The target was the Rap1a/Tai family immunity protein from Terasakiella pusilla.

Target sequence: MTVKILGAALLAATLTLGVTQDAAAQQKSNPFKTGGDLAHACAYYRADPSALTPLQLIQMSICTAYLSGATEMYATIDEDLKKKDICFPKNISFNNKGLANMYLNTAYEYPALAGFPLRDAVYNALSVNFPCEN

Starting minibinder: NDADDEYILSIELDEENGLATLLVSRAFLGFVLDILRKHGLPADVRPDEDDPSGRWFIVEFYEN

Folding the sequences together gives this model.
């Protein structure tokens, strides 16, 4: 009798017939946690607005919240930190559709973003699009 | 690090019944409810009882 019987319940899970970690993901049947999930939400900015359902409008708001929240945060933190990785032009003004398109274009150019955790995906998209010069 | 608070953990749509189920943070809850209110959609809102932090809410509504 081996870890396989234990893991027949668990080993499938851990190894992984699917155990607790995958079960936790199953408890949230459509998790929202990756750069790919964000790209899906942001893609509604490219659709005909008159055709969007309320849920799709909420997904657009999710896109706005993550992208607009991150740009606002990085615009207000220490200049030395911004100088290292993300440098916004002075007096820049963002519109929500523009941020969504920036993110989508970045996700297309760098498919690895789809697997990143949300914060890392947004950080990398901003650093690619607003790089600091020396 | 709570500076990167998540706004939503899950989105589910039961397409057969048109029932949307969202697991949203307290910080995003008002935004979601504002959209639903503007579209005349009543929603069921309750704390996620499996969340010990008290920060997560279940929002359910029918799209039609």
């Amino acid at each position: 009798m081996t870890v396989k019987i234990l893991g027949a319940a668990l080993l499938a899970a851990t190894l992984t017939l699917g155990v607790t970690q995958d079960a936790a993901a199953q408890q949230k049947s459509n998790p929202f946690k990756t750069g790919g999930d964000l790209a899906h939400a942001c893609a509604y900015y490219r659709a005909d607005p008159s055709a969007l359902t309320p849920l799709q409008l909420i997904q657009m708001s999710i896109c706005t919240a993550y992208l607009s929240g991150a740009t606002e945060m990085y615009a207000t933190i220490d200049e030395d930190l911004k100088k290292k990785d993300i440098c916004f032009p002075k007096n820049i003004s963002f519109n929500n559709k523009g941020l969504a398109n920036m993110y989508l274009n970045t996700a297309y150019e760098y498919p690895a973003l789809a697997g990143f955790p949300l914060r890392d995906a947004v950080y990398n998209a901003l650093s690619v699009n607003f790089p600091c010069e020396n | 690090n709570d500076a990167d608070d998540e706004y939503i953990l899950s989105i589910e749509l039961d397409e057969e019944n048109g029932l949307a189920t969202l697991l949203v943070s307290r910080a995003f809850l008002g935004f979601v409810l504002d959209i639903l209110r503007k579209h005349g959609l009543p929603a069921d809102v309750r704390p996620d009882e499996d969340d010990p932090s008290g920060r997560w809410f279940i929002v359910e509504f029918y799209e039609n």

All structures and binding outcomes here are a model's in silico predictions, not measurements.

## Candidate 1

The substitution was I to V at position 8, a binder loop residue resting against target F32 and I62. The predicted effect was positive, and this candidate became the parent. V8 kept both neighbours, so the contacts did not explain the gain; the smaller branched side chain may have fitted more easily.

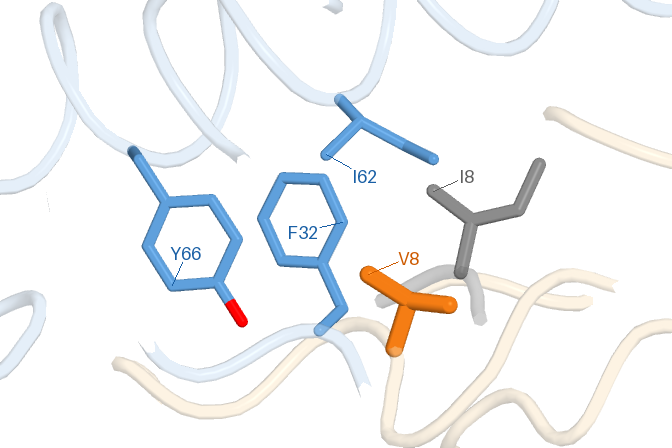
I to V at position 8 beside target F32, I62 and Y66, with the old side chain gray, the new one orange and target residues blue. Each close-up shows one of several predicted models, with close polar atoms joined by dashes; the text goes by what most predictions agree on, which may be fewer bonds.

## Candidate 2

F to Q at position 31 replaced a binder helix residue that had no lasting target contact. The calculation favored it, and Q31 joined V8 in the parent. The new amide hydrogen-bonded to target S61, probably giving that serine a polar partner that the phenyl ring could not supply.

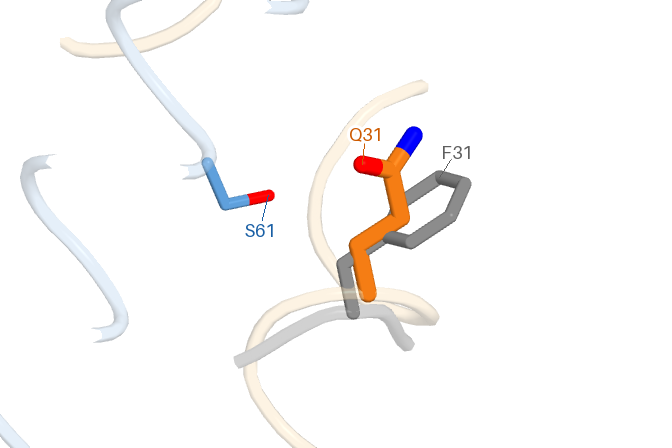
F to Q at position 31, with target S61.

## Candidate 3

V to F at position 8 came with F to Q at position 28. Binder V8 had touched target F32 and I62, with a backbone hydrogen bond to Y66, while binder F28 had covered target S61, I62 and A65. The pair was predicted to weaken binding greatly. No reliable binding arrangement emerged. Crowding at position 8, lost hydrophobic cover at position 28, or both could have been responsible.

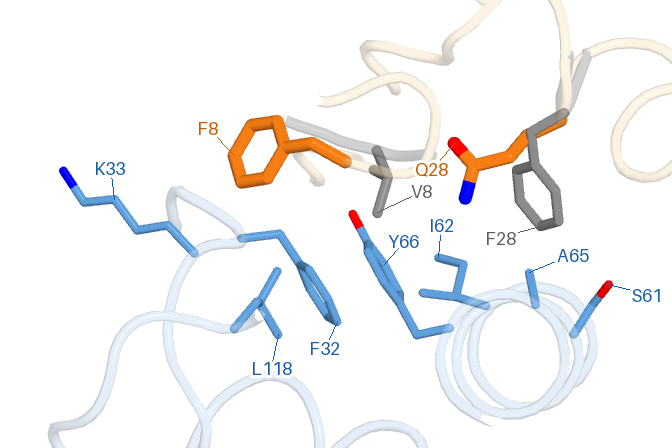
V to F at position 8 and F to Q at position 28, near target F32, I62 and A65.

## Candidate 4

This candidate combined E to A at position 6 with I to M at position 11. Binder E6 had only grazed target Y66; binder I11 had nestled among target F32, L55 and Q59, pairing backbones with N30. The modelled interface deteriorated sharply. A6 still grazed its neighbour, while M11 lost only target L55. Unbranched methionine may have filled the site poorly, though neither substitution was tested alone.

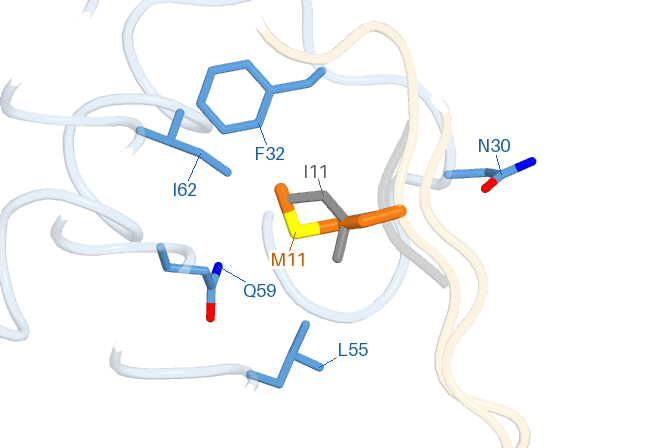
I to M at position 11, among target N30, F32, L55 and Q59.

## Candidate 5

On the binder's second strand, L to A at position 22 shortened a side chain that touched target L55 in the parent. This was expected to reduce affinity substantially. A22 made no persistent target contact, suggesting that a methyl group left a gap in the hydrophobic packing.

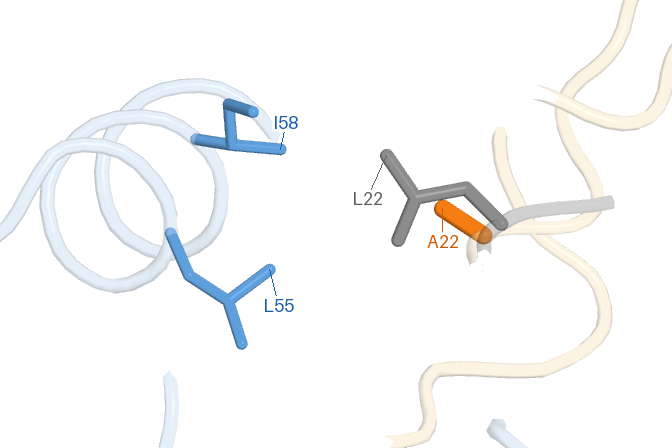
L to A at position 22, with target L55 and I58.

## Candidate 6

L to W at position 36 changed a binder helix residue lying against target I58. The calculation strongly disfavored it. The binder could not be placed with confidence, perhaps because the bulky indole did not fit between the binder and target helices.

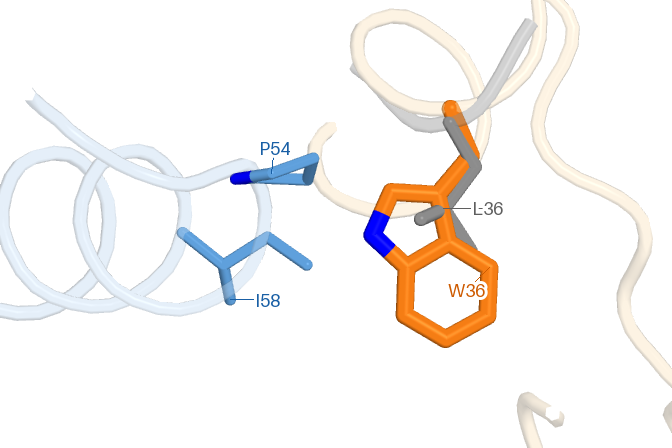
L to W at position 36, with target P54 and I58.

## Candidate 7

A to V at position 20 enlarged a second-strand residue touching target L55. Predicted binding was essentially unchanged, and the parent stayed. V20 kept that contact, while binder F61 lost its own with L55 and binder D48 gained a salt bridge to target K28. The site apparently tolerated a little more bulk.

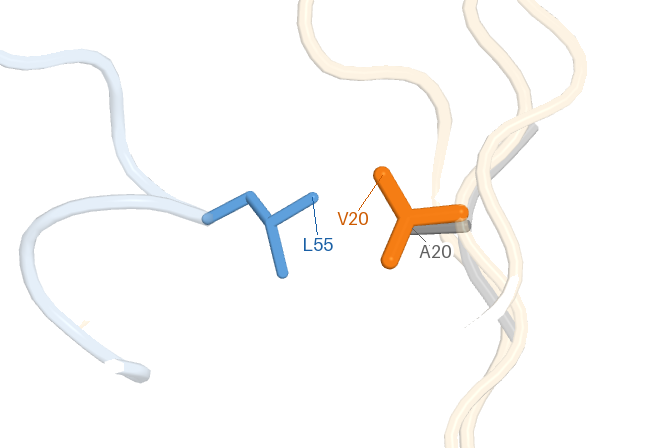
A to V at position 20, with target L55.

## Candidate 8

The substitution was E to M at position 63, on the binder's fourth strand. E63 had hydrogen-bonded to target T53 and the backbone of target L55. The predicted effect was strongly negative. No dependable pose was found, plausibly because methionine, although similar in length, lacked the carboxylate oxygens that accepted those bonds.

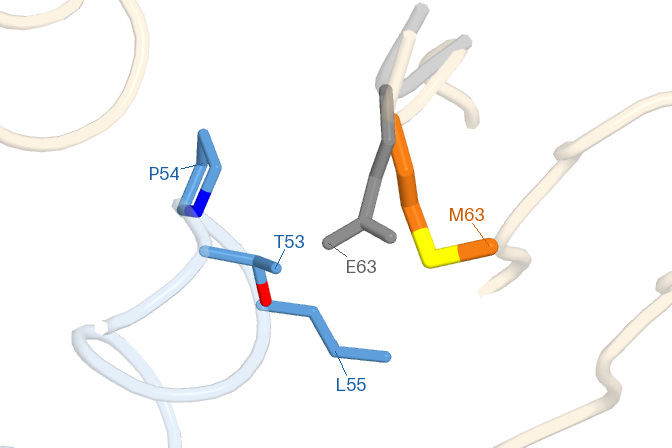
E to M at position 63, with target T53, P54 and L55.

## Candidate 9

E to Y at position 63 replaced the same hydrogen-bonding partner of target T53 and L55. Binding was predicted to weaken markedly. The binder adopted a different pose, with Y63 against target L55 and I58 and the glutamate's hydrogen bonds gone. Aromatic packing seemed a poor replacement for that polar anchor.

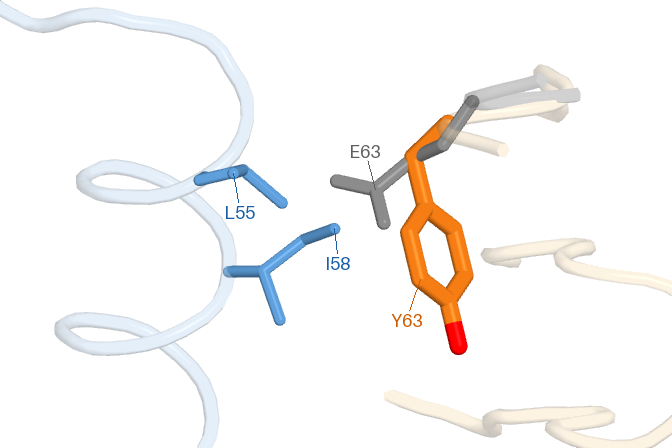
E to Y at position 63, with target L55 and I58.

## Candidate 10

D to Q at position 5 neutralized a binder loop residue that had formed a salt bridge with target R119. The calculation showed no clear preference, so the parent was retained. Q5 merely brushed target Y66, suggesting that the lost salt bridge had contributed little.

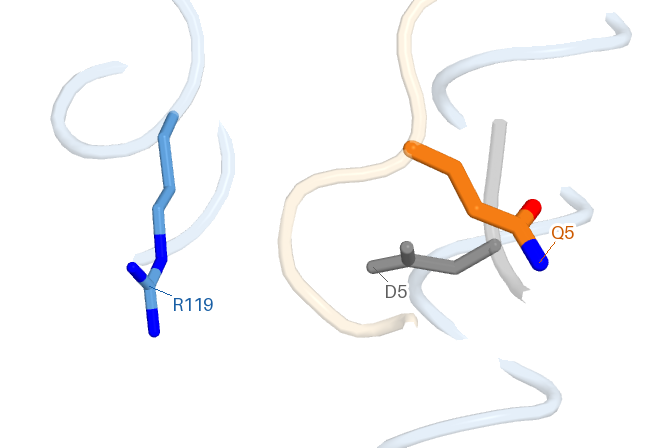
D to Q at position 5, with target R119.

## Candidate 11

V to I at position 8 was paired with I to V at position 11. Both old residues had touched target F32, with V8 also against target I62 and I11 against target L55 and Q59. Expected affinity fell steeply. The binder's placement became uncertain. Restoring I8 undid an earlier gain, and V11 may have been too short for its site, but their shares could not be separated.

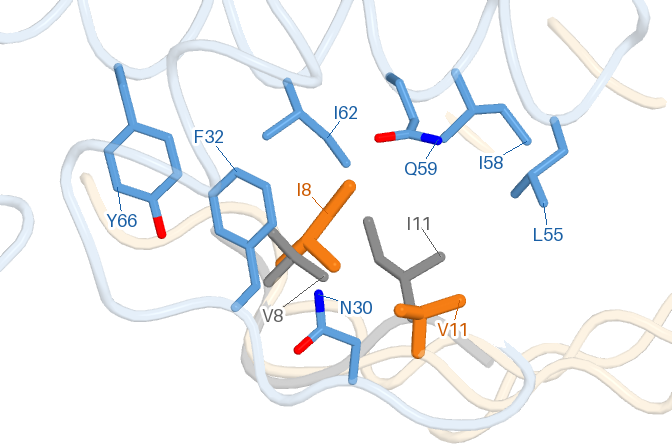
V to I at position 8 and I to V at position 11, around target F32, L55 and I62.

## Candidate 12

F to M at position 28 exchanged the binder ring lying over target S61, I62 and A65. The predicted effect was neutral, and the parent kept F28. M28 still reached target S61 and I62, though not A65, so this position probably needed hydrophobic bulk more than aromaticity.

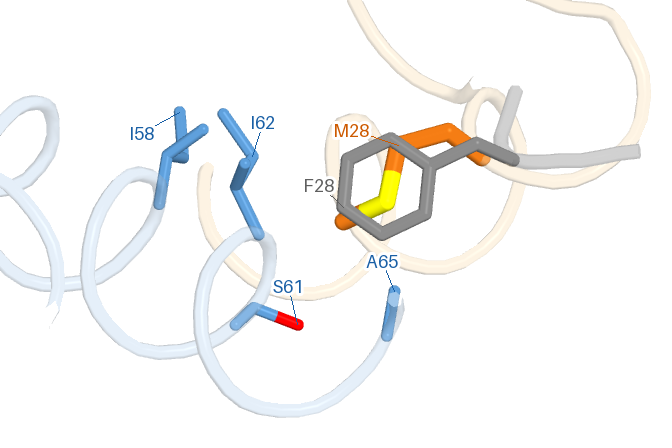
F to M at position 28, with target S61, I62 and A65.

## Candidate 13

L to I at position 9 altered a first-strand residue whose backbone hydrogen-bonded to that of target F32. The modelled interface deteriorated. I9 preserved the bond, leaving the decline unexplained by the contacts.

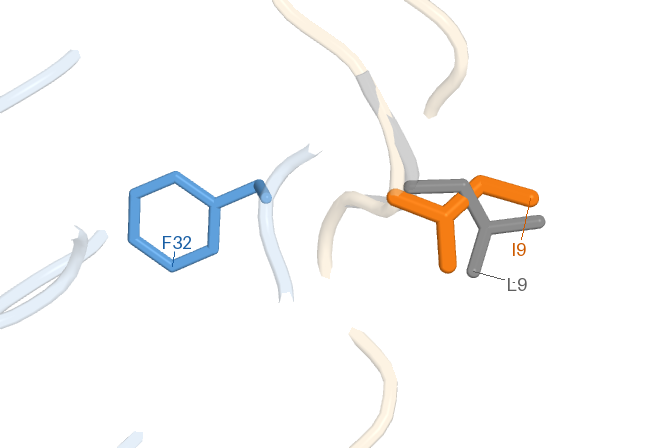
L to I at position 9, with target F32.

## Candidate 14

Here V to I at position 8 accompanied I to L at position 11. Both parent residues had touched target F32, with backbone hydrogen bonds to target Y66 and N30, respectively. The combination was heavily disfavored by the calculation.

Those bonds disappeared, as did binder L9's backbone pairing, and L11 kept target L55 and Q59 but lost F32. Binder A20 and L36 also lost contacts, while binder F28 gained target I58. Altered side-chain shapes may together have loosened the binder's first strand.

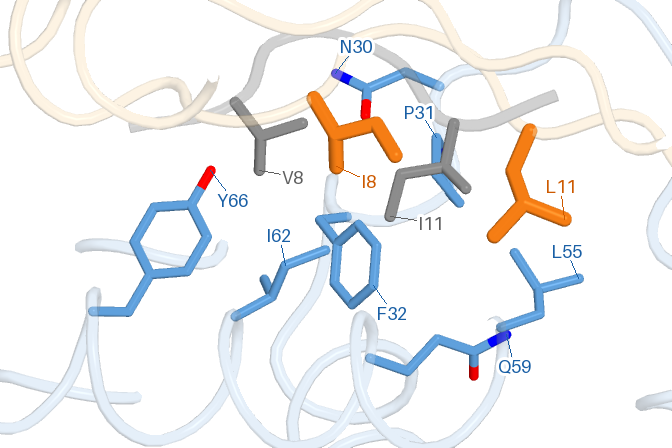
V to I at position 8 and I to L at position 11, near target N30, F32 and Y66.

## Candidate 15

E to R at position 16 reversed the charge of a binder loop residue with no stable target partner. Expected affinity stayed about level, and the substitution was not kept. R16 found no partner either, so charge here probably mattered little.

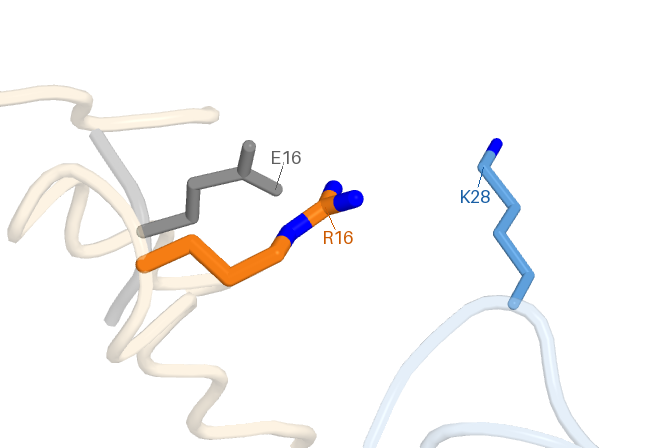
E to R at position 16, with target K28.

## Candidate 16

V to P at position 8 replaced the residue that touched target F32 and I62 and bonded through its backbone to target Y66. A large loss of binding was predicted. The pose shifted, P8 only skimmed target F32, and binder Y7 lost its packing with target A65 and its bond to Y66. Proline's constrained ring and missing amide hydrogen likely disrupted the loop.

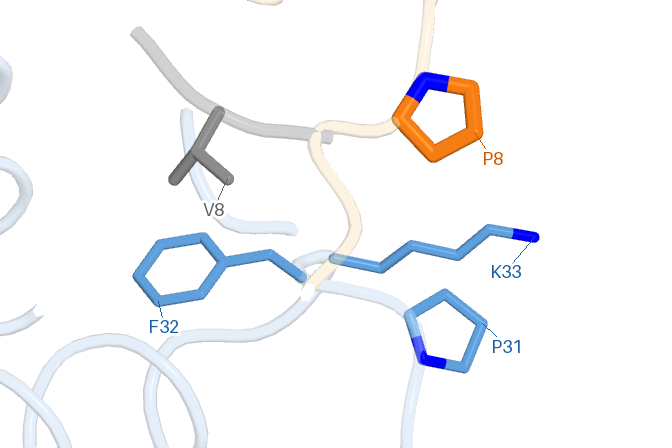
V to P at position 8, with target P31, F32 and K33.

## Candidate 17

The substitutions were E to I at position 6 and E to P at position 63. Binder E6 had lightly touched target Y66, and binder E63 had hydrogen-bonded to target T53 and L55. The predicted effect was severely negative. No convincing complex emerged. Given the earlier results at position 63, losing that carboxylate was a plausible cause, though I6 could have contributed.

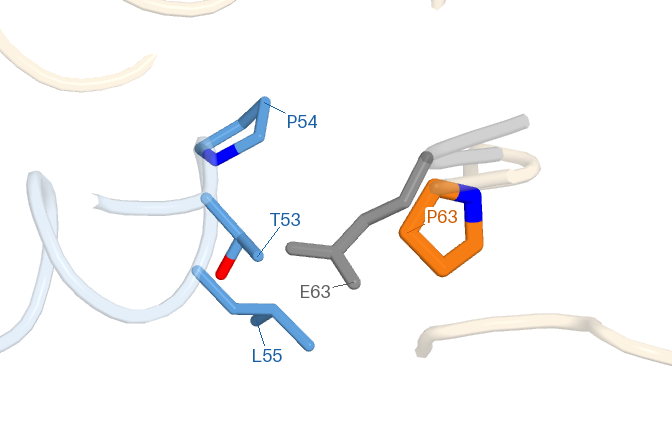
E to P at position 63, with target T53, P54 and L55.

## Candidate 18

I to Y at position 11 was combined with F to D at position 28. The isoleucine had contacted target F32, L55 and Q59, and the phenylalanine target S61, I62 and A65. Together they were expected to reduce affinity greatly. The model gave no trustworthy pose. Tyrosine may have crowded its site, and aspartate may have been costly to bury against a largely nonpolar surface.

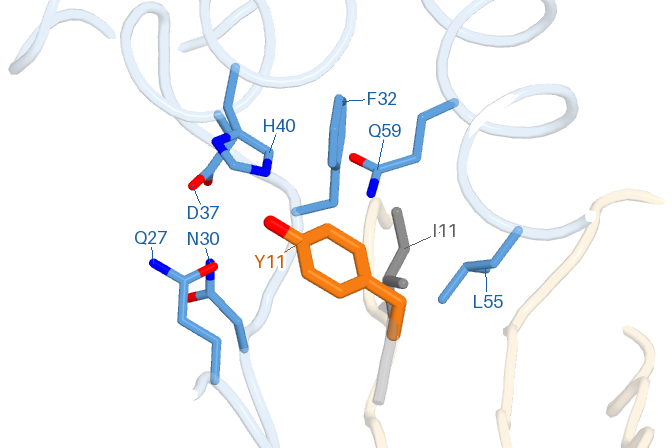
I to Y at position 11, among target N30, F32, L55 and Q59.

## Candidate 19

L to V at position 41 came with E to D at position 63. Binder L41, in a loop, had leaned on target P54, and binder E63 had hydrogen-bonded to target T53 and L55. The modelled interface improved, and both substitutions were kept.

V41 still touched target P54, while D63 retained the hydrogen bonds and added packing against target T53 and L55. Binder H39 lost target P54 and gained L57. The shorter side chains may have allowed a closer fit, but neither could be credited alone.

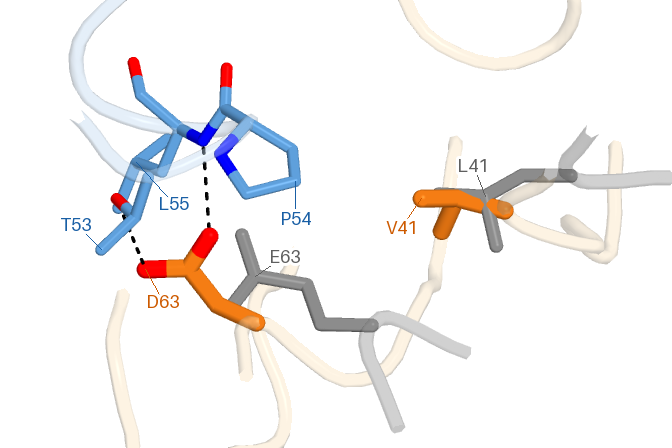
L to V at position 41 and E to D at position 63, with target T53, P54 and L55.

## The resulting design

Candidate 19 was the best overall. It carried V8, Q31, V41 and D63 and was predicted to bind far better than the starting design.

Final sequence: NDADDEYVLSIELDEENGLATLLVSRAFLGQVLDILRKHGVPADVRPDEDDPSGRWFIVEFYDN

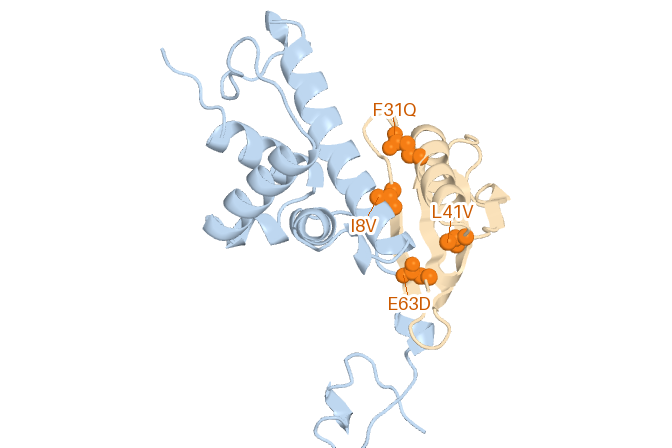
The final complex, with the target pale blue, the binder pale orange and side chains that differ from the start as orange spheres.

## What the predictions favored

The predictions favored closely fitted hydrophobic side chains over target F32, L55, I58 and I62: valine at binder position 8, isoleucine at 11, leucine at 22 and 36, and phenylalanine or methionine at 28. Evidence for position 11 came only from paired substitutions. Backbone hydrogen bonds tied binder Y7 and V8 to target Y66, and binder L9 and I11 to target F32 and N30.

The preferred polar partners were glutamine at binder position 31 for target S61, and a carboxylate at 63 for target T53 and L55, best as aspartate together with valine at 41. Charge at binder positions 5 and 16 made little predicted difference. The calculation argued against proline at 8, isoleucine at 9, alanine at 22, tryptophan at 36 and giving up the carboxylate at 63.